The target is a carbohydrate binding module family 25 domain-containing protein from Bacillota.

Target sequence: MHYETHEVPVKVKPMPITYGERVTVLYNGILGQNPGEEVYVHTGYGRNDNWRMVKDIKMEKTRSGWEASFTVTDDSRLNMCFKDNHNRWDNNYGKNWSFEVHNGELGI

Starting nanobody, numbered sequentially rather than by an antibody scheme: EVQLVESGGGLVQPGGSLTLSCAASGFTVSDYLMAWYRQAPGKKRELVAGIFPPGNKSIADSVKGRFTISRDNAKNSVYLQMNSLRAEDTAVYYCAASENDDYDNLDLFYWGQGTLVTVSS

Here is the predicted structure of the unmutated complex.
């Protein structure tokens, strides 16, 4: 059995990300490696220097990694980083993870 | 003992600038959600700007482009730069700190005593 590489420690599904739709974040980064740890995804929208609607969402441990699902509520970029229950953060070396959100017309 | 001491408030003309300072003791500012809130008479206390431990920021829409939050870890201090001030910015401004990254639960914040900013001709 080969471990699949985790060259991309954060995945968001589905891609592309569409405003108003539900997404699932999969996290396999440096946090959450020890028993009893909790991991949260720290999300916000907009420019990386100004996050709006900031929320922490508790992730669930699955066989694929840490997962959280939520509805995309803004049509600007979706930004995230991660924290655990010991005040440790994974912010991608200060860059965070930032994904384009597509603002399609809602059936018009 | 957690203490937050605001300074820099005062009377300023519309279009002017002020810098508010918050000196913190009893904890390290880079480990906490640090925020500025304001409360005008008869209104609810509202978030103005925040900076989270990893350095990402939030700015309220009403002050976007005019106010900037910053943090100086060496001085264990947080600042609010206020530019292009307007009459509606008149309020008591509070420095706040939370161990939890939750803006919505004000009961979990430590609060300073506030500093008054008055924007008037």
């Amino acid at each position: 059995m080969h471990y699949e590489t985790h060259e991309v420690p954060v995945k968001v599904k589905p891609m592309p990300i569409t405003y108003g739709e539900r997404v699932t974040v999969l996290y396999n980064g440096i946090l959450g490696q020890n028993p009893g740890e909790e991991v949260y995804v720290h999300t916000g929208y907009g420019r990386n220097d100004n996050w709006r609607m900031v929320k922490d969402i508790k992730m669930e441990k699955t066989r694929s990694g840490w997962e959280a699902s939520f509805t995309v509520t803004d049509d600007s970029r979706l930004n995230m980083c991660f924290k655990d229950n010991h005040n440790r953060w994974d912010n991608n070396y200060g860059k965070n993870w930032s994904f384009e959100v597509h603002n399609g017309e809602l059936g018009i | 003992e957690v203490q937050l001491v605001e300074s820099g408030g005062g009377l300023v003309q519309p279009g002017g600038s002020l810098t508010l300072s918050c000196a913190a003791s009893g904890f390290t500012v880079s480990d906490y959600l640090m925020a500025w809130y304001r409360q005008a008479p008869g209104k609810k206390r509202e978030l103005v700007a925040g900076i989270f431990p990893p350095g990402n920021k939030s700015i309220a829409d009403s002050v976007k482009g005019r106010f900037t939050i910053s943090r100086d870890n060496a001085k264990n201090s947080v600042y609010l730069q206020m530019n292009s001030l307007r009459a509606e910015d008149t309020a008591v401004y509070y420095c706040a700190a939370s161990e939890n990254d939750d803006y919505d639960n004000l009961d979990l914040f430590y609060w300073g005593q506030g500093t008054l900013v008055t924007v008037s001709s």

All structures, and all verdicts on how a change affects binding, are computed rather than measured.

## Candidate 1: Phe52→Trp + Pro53→Ala

Here's what Phe52→Trp + Pro53→Ala does to this binder: it lowers predicted affinity. In the starting design, which serves as the template, these CDR2 residues make nonpolar contacts: Phe52 with target His42 and Val54, and Pro53 with target Trp89. The candidate cannot be placed reliably on the target. A larger ring may crowd the site, or alanine may loosen the loop, but the two effects cannot be separated. Neither change is kept.

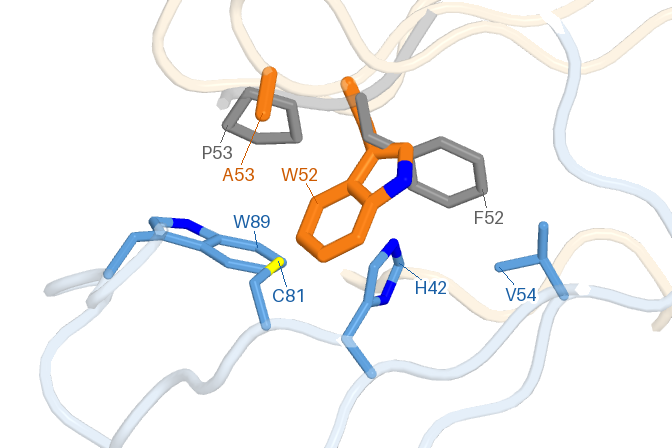
Phe52→Trp + Pro53→Ala overlaid on the template's pose, with old side chains gray, new ones orange, and target His42, Val54, Cys81 and Trp89 blue. In every panel, a dashed line is a polar contact in that particular model; the text counts only contacts that most of the models share.

## Candidate 2: Pro54→Met

The Pro54→Met variant is predicted to bind less strongly. Pro54, also in CDR2, rests against target Trp89 and Asn91, whereas methionine yields no dependable bound structure. A long, flexible chain is probably a poor substitute for a compact ring that also restrains the backbone. The template stays.

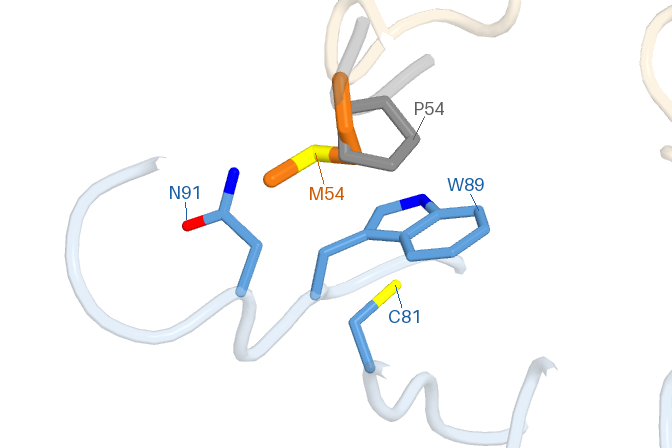
Pro54→Met beside target Cys81, Trp89 and Asn91.

## Candidate 3: Pro53→Asn

Relative to the template, Pro53→Asn makes the nanobody a poorer predicted binder. Proline's ring suits an aromatic surface such as target Trp89, while asparagine is polar and more flexible. That may account for the loss, although the new contacts are uncertain. Pro53 is retained.

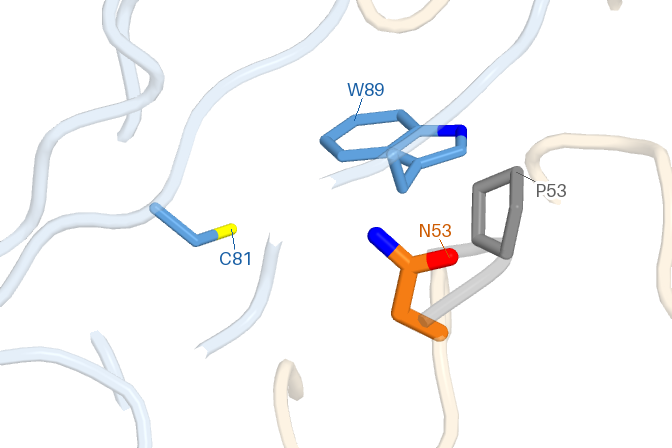
Pro53→Asn overlaid on the template's pose, near target Cys81 and Trp89.

## Candidate 4: Phe52→His

Against the target, the Phe52→His form is computed to perform worse than the template. Histidine keeps a ring, but a smaller, more polar one, and its placement is unresolved. The patch formed by target His42 and Val54 seems to prefer the size and hydrophobicity of phenylalanine, which stays.

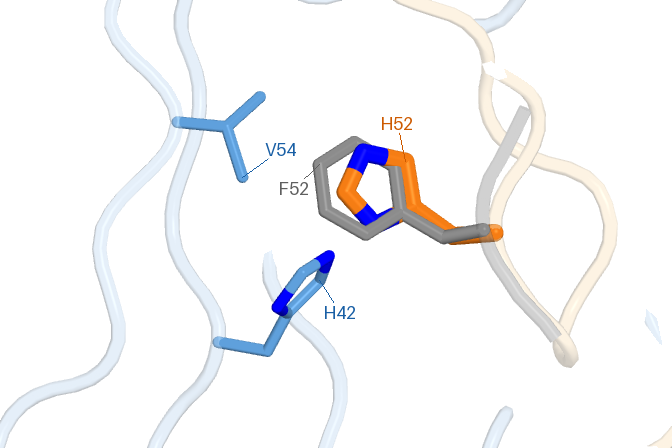
Phe52→His beside target His42 and Val54.

## Candidate 5: Pro54→Ser

The predicted grip of the Pro54→Ser variant on the target loosens. Serine offers little nonpolar surface to replace proline's contact with target Trp89 and Asn91, and no clear binding mode emerges. Since both a long and a small replacement lose ground, proline's shape and rigidity probably matter more than size alone. The change is dropped.

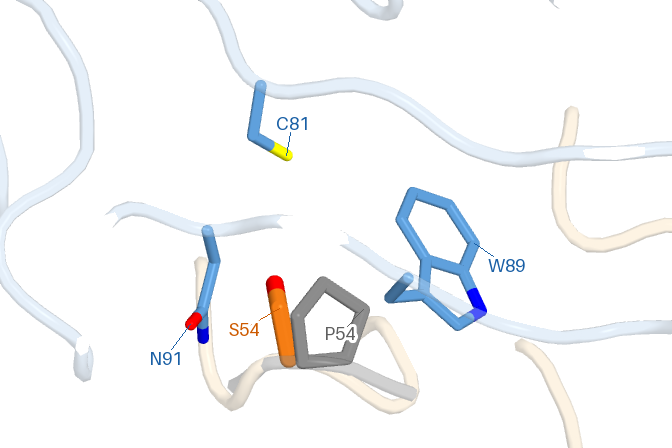
Pro54→Ser overlaid on the template's pose, near target Cys81, Trp89 and Asn91.

## Candidate 6: Ile59→Asn

Here Ile59→Asn lowers predicted binding. Ile59 in CDR2 lies against Asn50 in a target loop and hydrogen-bonds to it through the binder's backbone. Asparagine could in principle keep that bond, so the loss may reflect isoleucine's side-chain packing, though the modelled complex is too uncertain to confirm this. Ile59 stays.

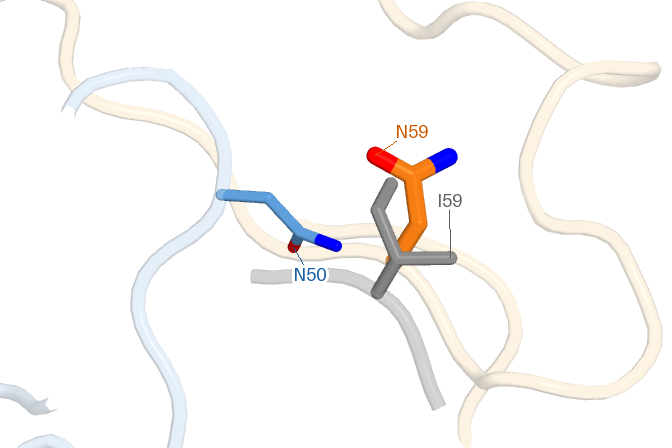
Ile59→Asn beside target Asn50.

## Candidate 7: Asp101→Trp

Asp101→Trp lowers this binder's computed affinity. Asp101 in CDR3 has mixed surroundings: it forms a salt bridge with target Lys83 and touches target Trp89, but sits near the like charge of target Asp56. Tryptophan removes both the attraction and the repulsion, and gives no trustworthy complex. Its bulk may be too much for this site. The template is unchanged.

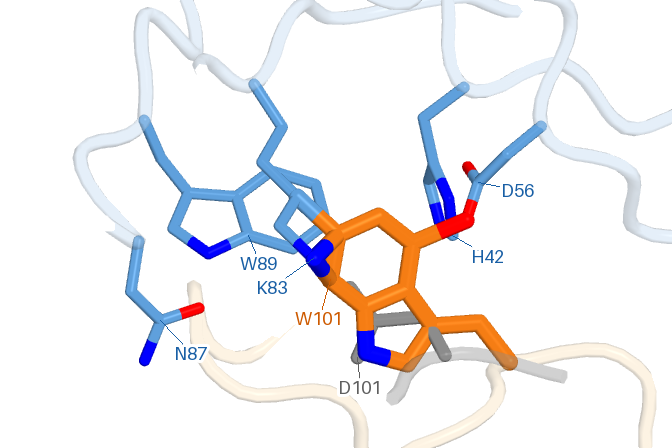
Asp101→Trp among target His42, Asp56, Lys83, Asn87 and Trp89.

## Candidate 8: Ser58→Phe + Asp101→Glu

The Ser58→Phe + Asp101→Glu variant is expected to bind less strongly. Ser58 in CDR2 hydrogen-bonds to the backbone of target Trp51, which a phenylalanine side chain cannot do. Glutamate keeps the negative charge that the template holds near target Asp56, on a longer chain. The new contacts are unclear and either change could be responsible, so both are set aside.

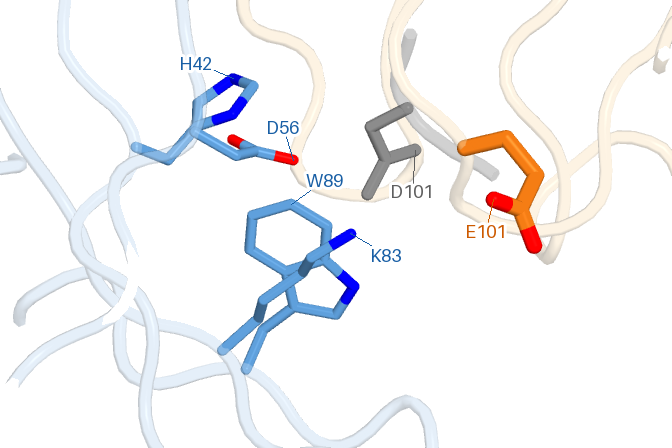
Asp101→Glu overlaid on the template's pose, near target His42, Asp56, Lys83 and Trp89.

## Candidate 9: Pro53→Ala + Ile59→His

Compared with the template, Pro53→Ala + Ile59→His makes a poorer binder in the prediction. It removes the proline ring that meets target Trp89 and swaps the branched hydrocarbon beside target Asn50 for a polar ring. No reliable arrangement results. Lost packing at either site is plausible, but neither change is tested alone, and neither is kept.

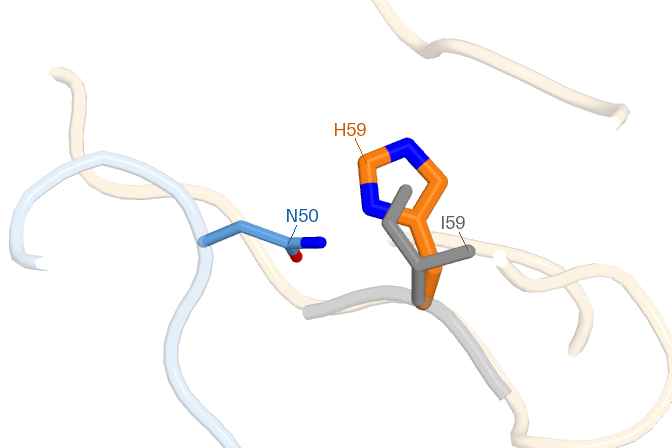
Ile59→His beside target Asn50.

## Candidate 10: Asn56→Leu

The Asn56→Leu form is predicted to perform worse against the target than the template. Asn56 in CDR2 hydrogen-bonds to target His42 while leaning on target Trp51. Leucine is similar in size but has no polar group, so losing that bond is a likely cause, although its own contacts cannot be established. Asn56 remains.

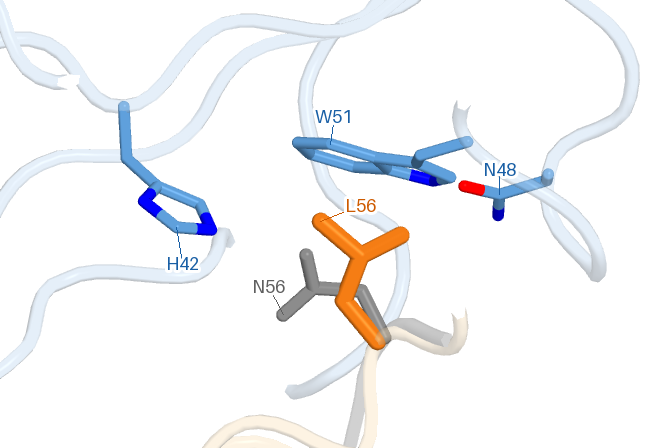
Asn56→Leu overlaid on the template's pose, near target His42, Asn48 and Trp51.

## Candidate 11: Asp31→Asn + Asn100→Glu

The modelled grip of the Asp31→Asn + Asn100→Glu variant tightens. Position 31 in CDR1 loses a negative charge and position 100 in CDR3 gains one. Neither touches the target consistently before or after, so the contacts do not explain the gain, and neither change can take sole credit. This candidate becomes the template.

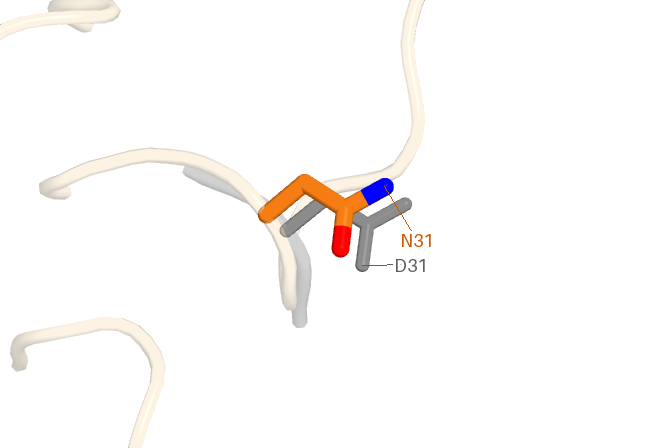
Asp31→Asn, with no target residue close enough to be drawn.

## Candidate 12: Asn56→His + Asp101→Asn

Here Asn56→His + Asp101→Asn keeps predicted binding about steady. Binder His56 preserves the hydrogen bond to target His42 and the contact with target Trp51, and also presses against His42. Binder Asn101 gives up the salt bridge to target Lys83 but replaces the repulsion from target Asp56 with a hydrogen bond, while touching target His42, Asp56 and Trp89. The changes may each be neutral or may cancel out. The template remains candidate 11.

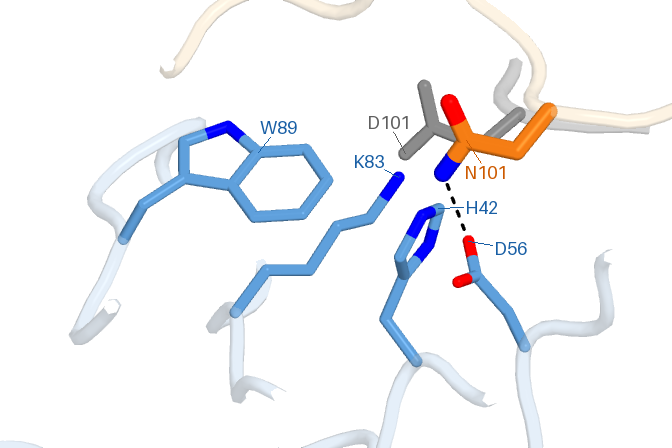
Asp101→Asn among target His42, Asp56, Lys83 and Trp89.

## Candidate 13: Ile59→Thr

Here's what Ile59→Thr does to this binder: it sharply lowers predicted affinity. Threonine is branched like isoleucine but shorter and polar, and the candidate finds no well-defined position on the target. As with asparagine here, the likely cost is the hydrocarbon surface lying against target Asn50. The template keeps Ile59.

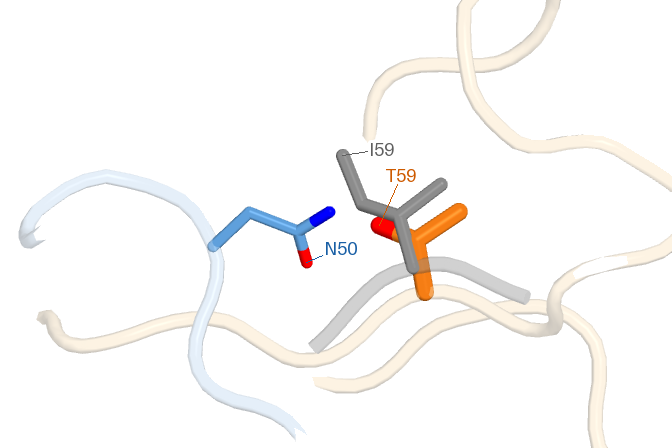
Ile59→Thr beside target Asn50.

## Candidate 14: Lys57→Leu + Asp101→Lys

The Lys57→Leu + Asp101→Lys variant is predicted to bind far less strongly. Lys57 in CDR2 makes a backbone-to-backbone hydrogen bond with target Trp51, which leucine could in principle retain. Lysine at binder position 101 might attract target Asp56, but it also brings a long, positive chain toward target Lys83. Without a credible complex, the loss cannot be assigned to either change. Both are dropped.

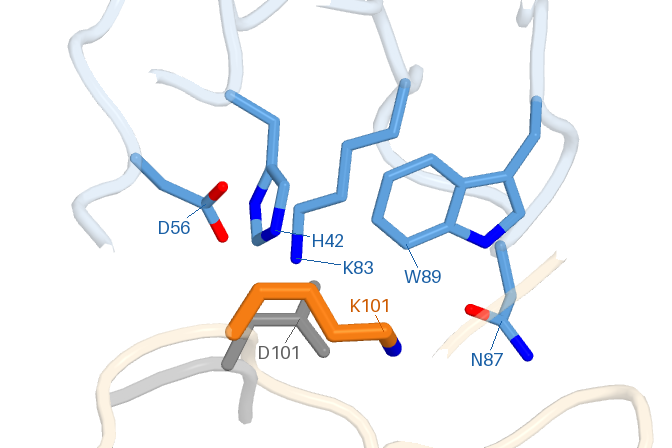
Asp101→Lys among target His42, Asp56, Lys83, Asn87 and Trp89.

## Candidate 15: Asp101→Asn

Relative to the template, Asp101→Asn makes the nanobody a far better predicted binder. Asn101 hydrogen-bonds to target Asp56 and nestles against it and target His42, while the salt bridge to target Lys83 and the contact with target Trp89 disappear. Turning a repulsion into a hydrogen bond, at almost the same size, apparently outweighs those losses.

Candidate 12 differs from this one only by Asn56→His, which suggests that histidine cancels the benefit despite its reasonable contacts. Candidate 15 becomes the template.

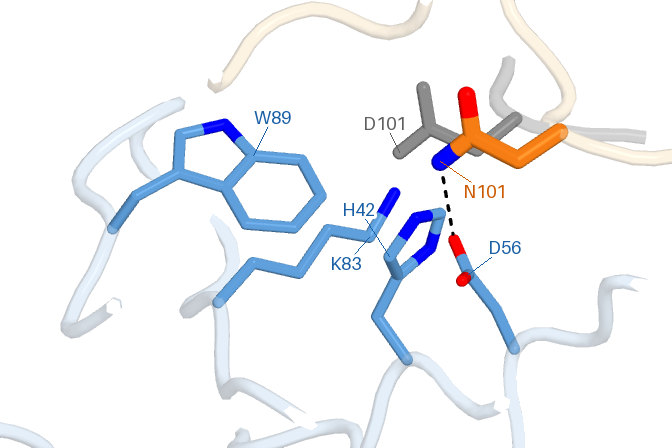
Asp101→Asn beside target His42, Asp56, Lys83 and Trp89.

## Candidate 16: Asn31→Glu + Tyr103→Leu

Against the target, the Asn31→Glu + Tyr103→Leu form is computed to perform better than the template. Tyr103 in CDR3 hydrogen-bonds to the backbone of target Met53 and touches target Val54. Leu103 makes no lasting contact, nor does position 31 in either form. Elsewhere, binder Pro54 regains the packing against target Asn91 seen in the starting design. The binder may settle a little differently, but the contacts do not fully explain the gain or say which change causes it. Both enter the template.

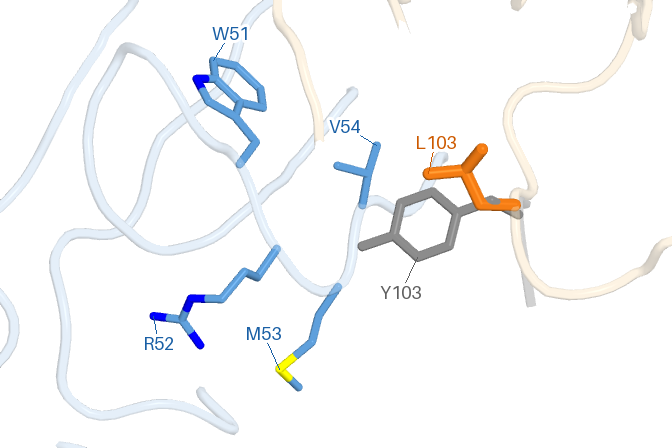
Tyr103→Leu near target Trp51, Arg52, Met53 and Val54.

## Candidate 17: Asn56→Tyr + Asn101→Tyr

The predicted grip of the Asn56→Tyr + Asn101→Tyr variant loosens greatly. Both binder asparagines contact target His42: Asn56 hydrogen-bonds to it, and Asn101 rests on it while bonding to target Asp56. Two large rings probably crowd this area and disrupt those bonds, though the bound structure is uncertain and either change might suffice. The template stands.

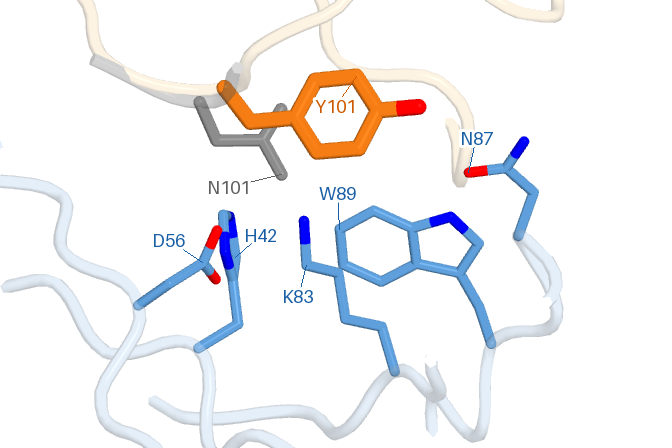
Asn101→Tyr among target His42, Asp56, Lys83, Asn87 and Trp89.

## The resulting design

Candidate 16 is the best overall and is predicted to bind far better than the starting nanobody, from which it differs by Asp31→Glu + Asn100→Glu + Asp101→Asn + Tyr103→Leu. Its interface is modelled with confidence.

Final sequence: EVQLVESGGGLVQPGGSLTLSCAASGFTVSEYLMAWYRQAPGKKRELVAGIFPPGNKSIADSVKGRFTISRDNAKNSVYLQMNSLRAEDTAVYYCAASEENDLDNLDLFYWGQGTLVTVSS

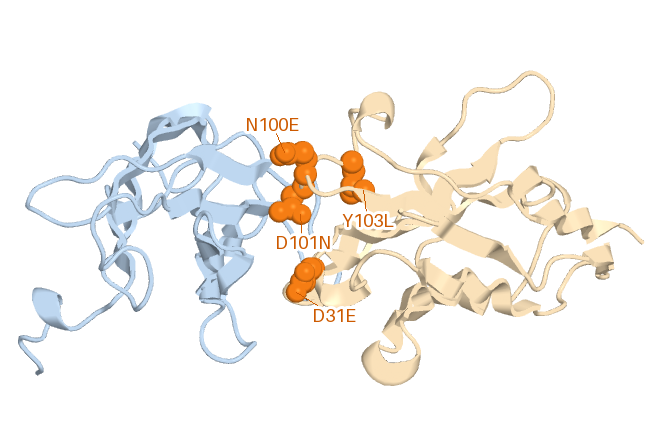
The whole final complex, with the target pale blue, the binder pale orange and the side chains that differ from the start as orange spheres.

## What this target wants

The predictions favor an interface carried mainly by the binder's CDR2. Phe52 supplies a hydrophobic ring for target His42 and Val54. Pro53 and Pro54 present compact, rigid rings to target Trp89, and in the final design Pro54 also meets target Cys81 and Asn91, with a backbone hydrogen bond to the latter. Asn56 offers a small amide to target His42. Lys57 and Ser58 hydrogen-bond to the backbone of target Trp51, and Ile59 adds a backbone bond and hydrocarbon packing at target Asn50.

In CDR3, the predictions favor a small, neutral hydrogen-bonding residue at position 101, with asparagine pairing with target Asp56. Binder Glu31, Glu100 and Leu103 come from favorable paired changes but have no stable contacts, so their individual value is unknown.

The computed results argue against replacing either proline, putting polar residues at binder positions 52 or 59, exchanging Asn56 for a nonpolar or larger residue, and placing bulk or charge at position 101.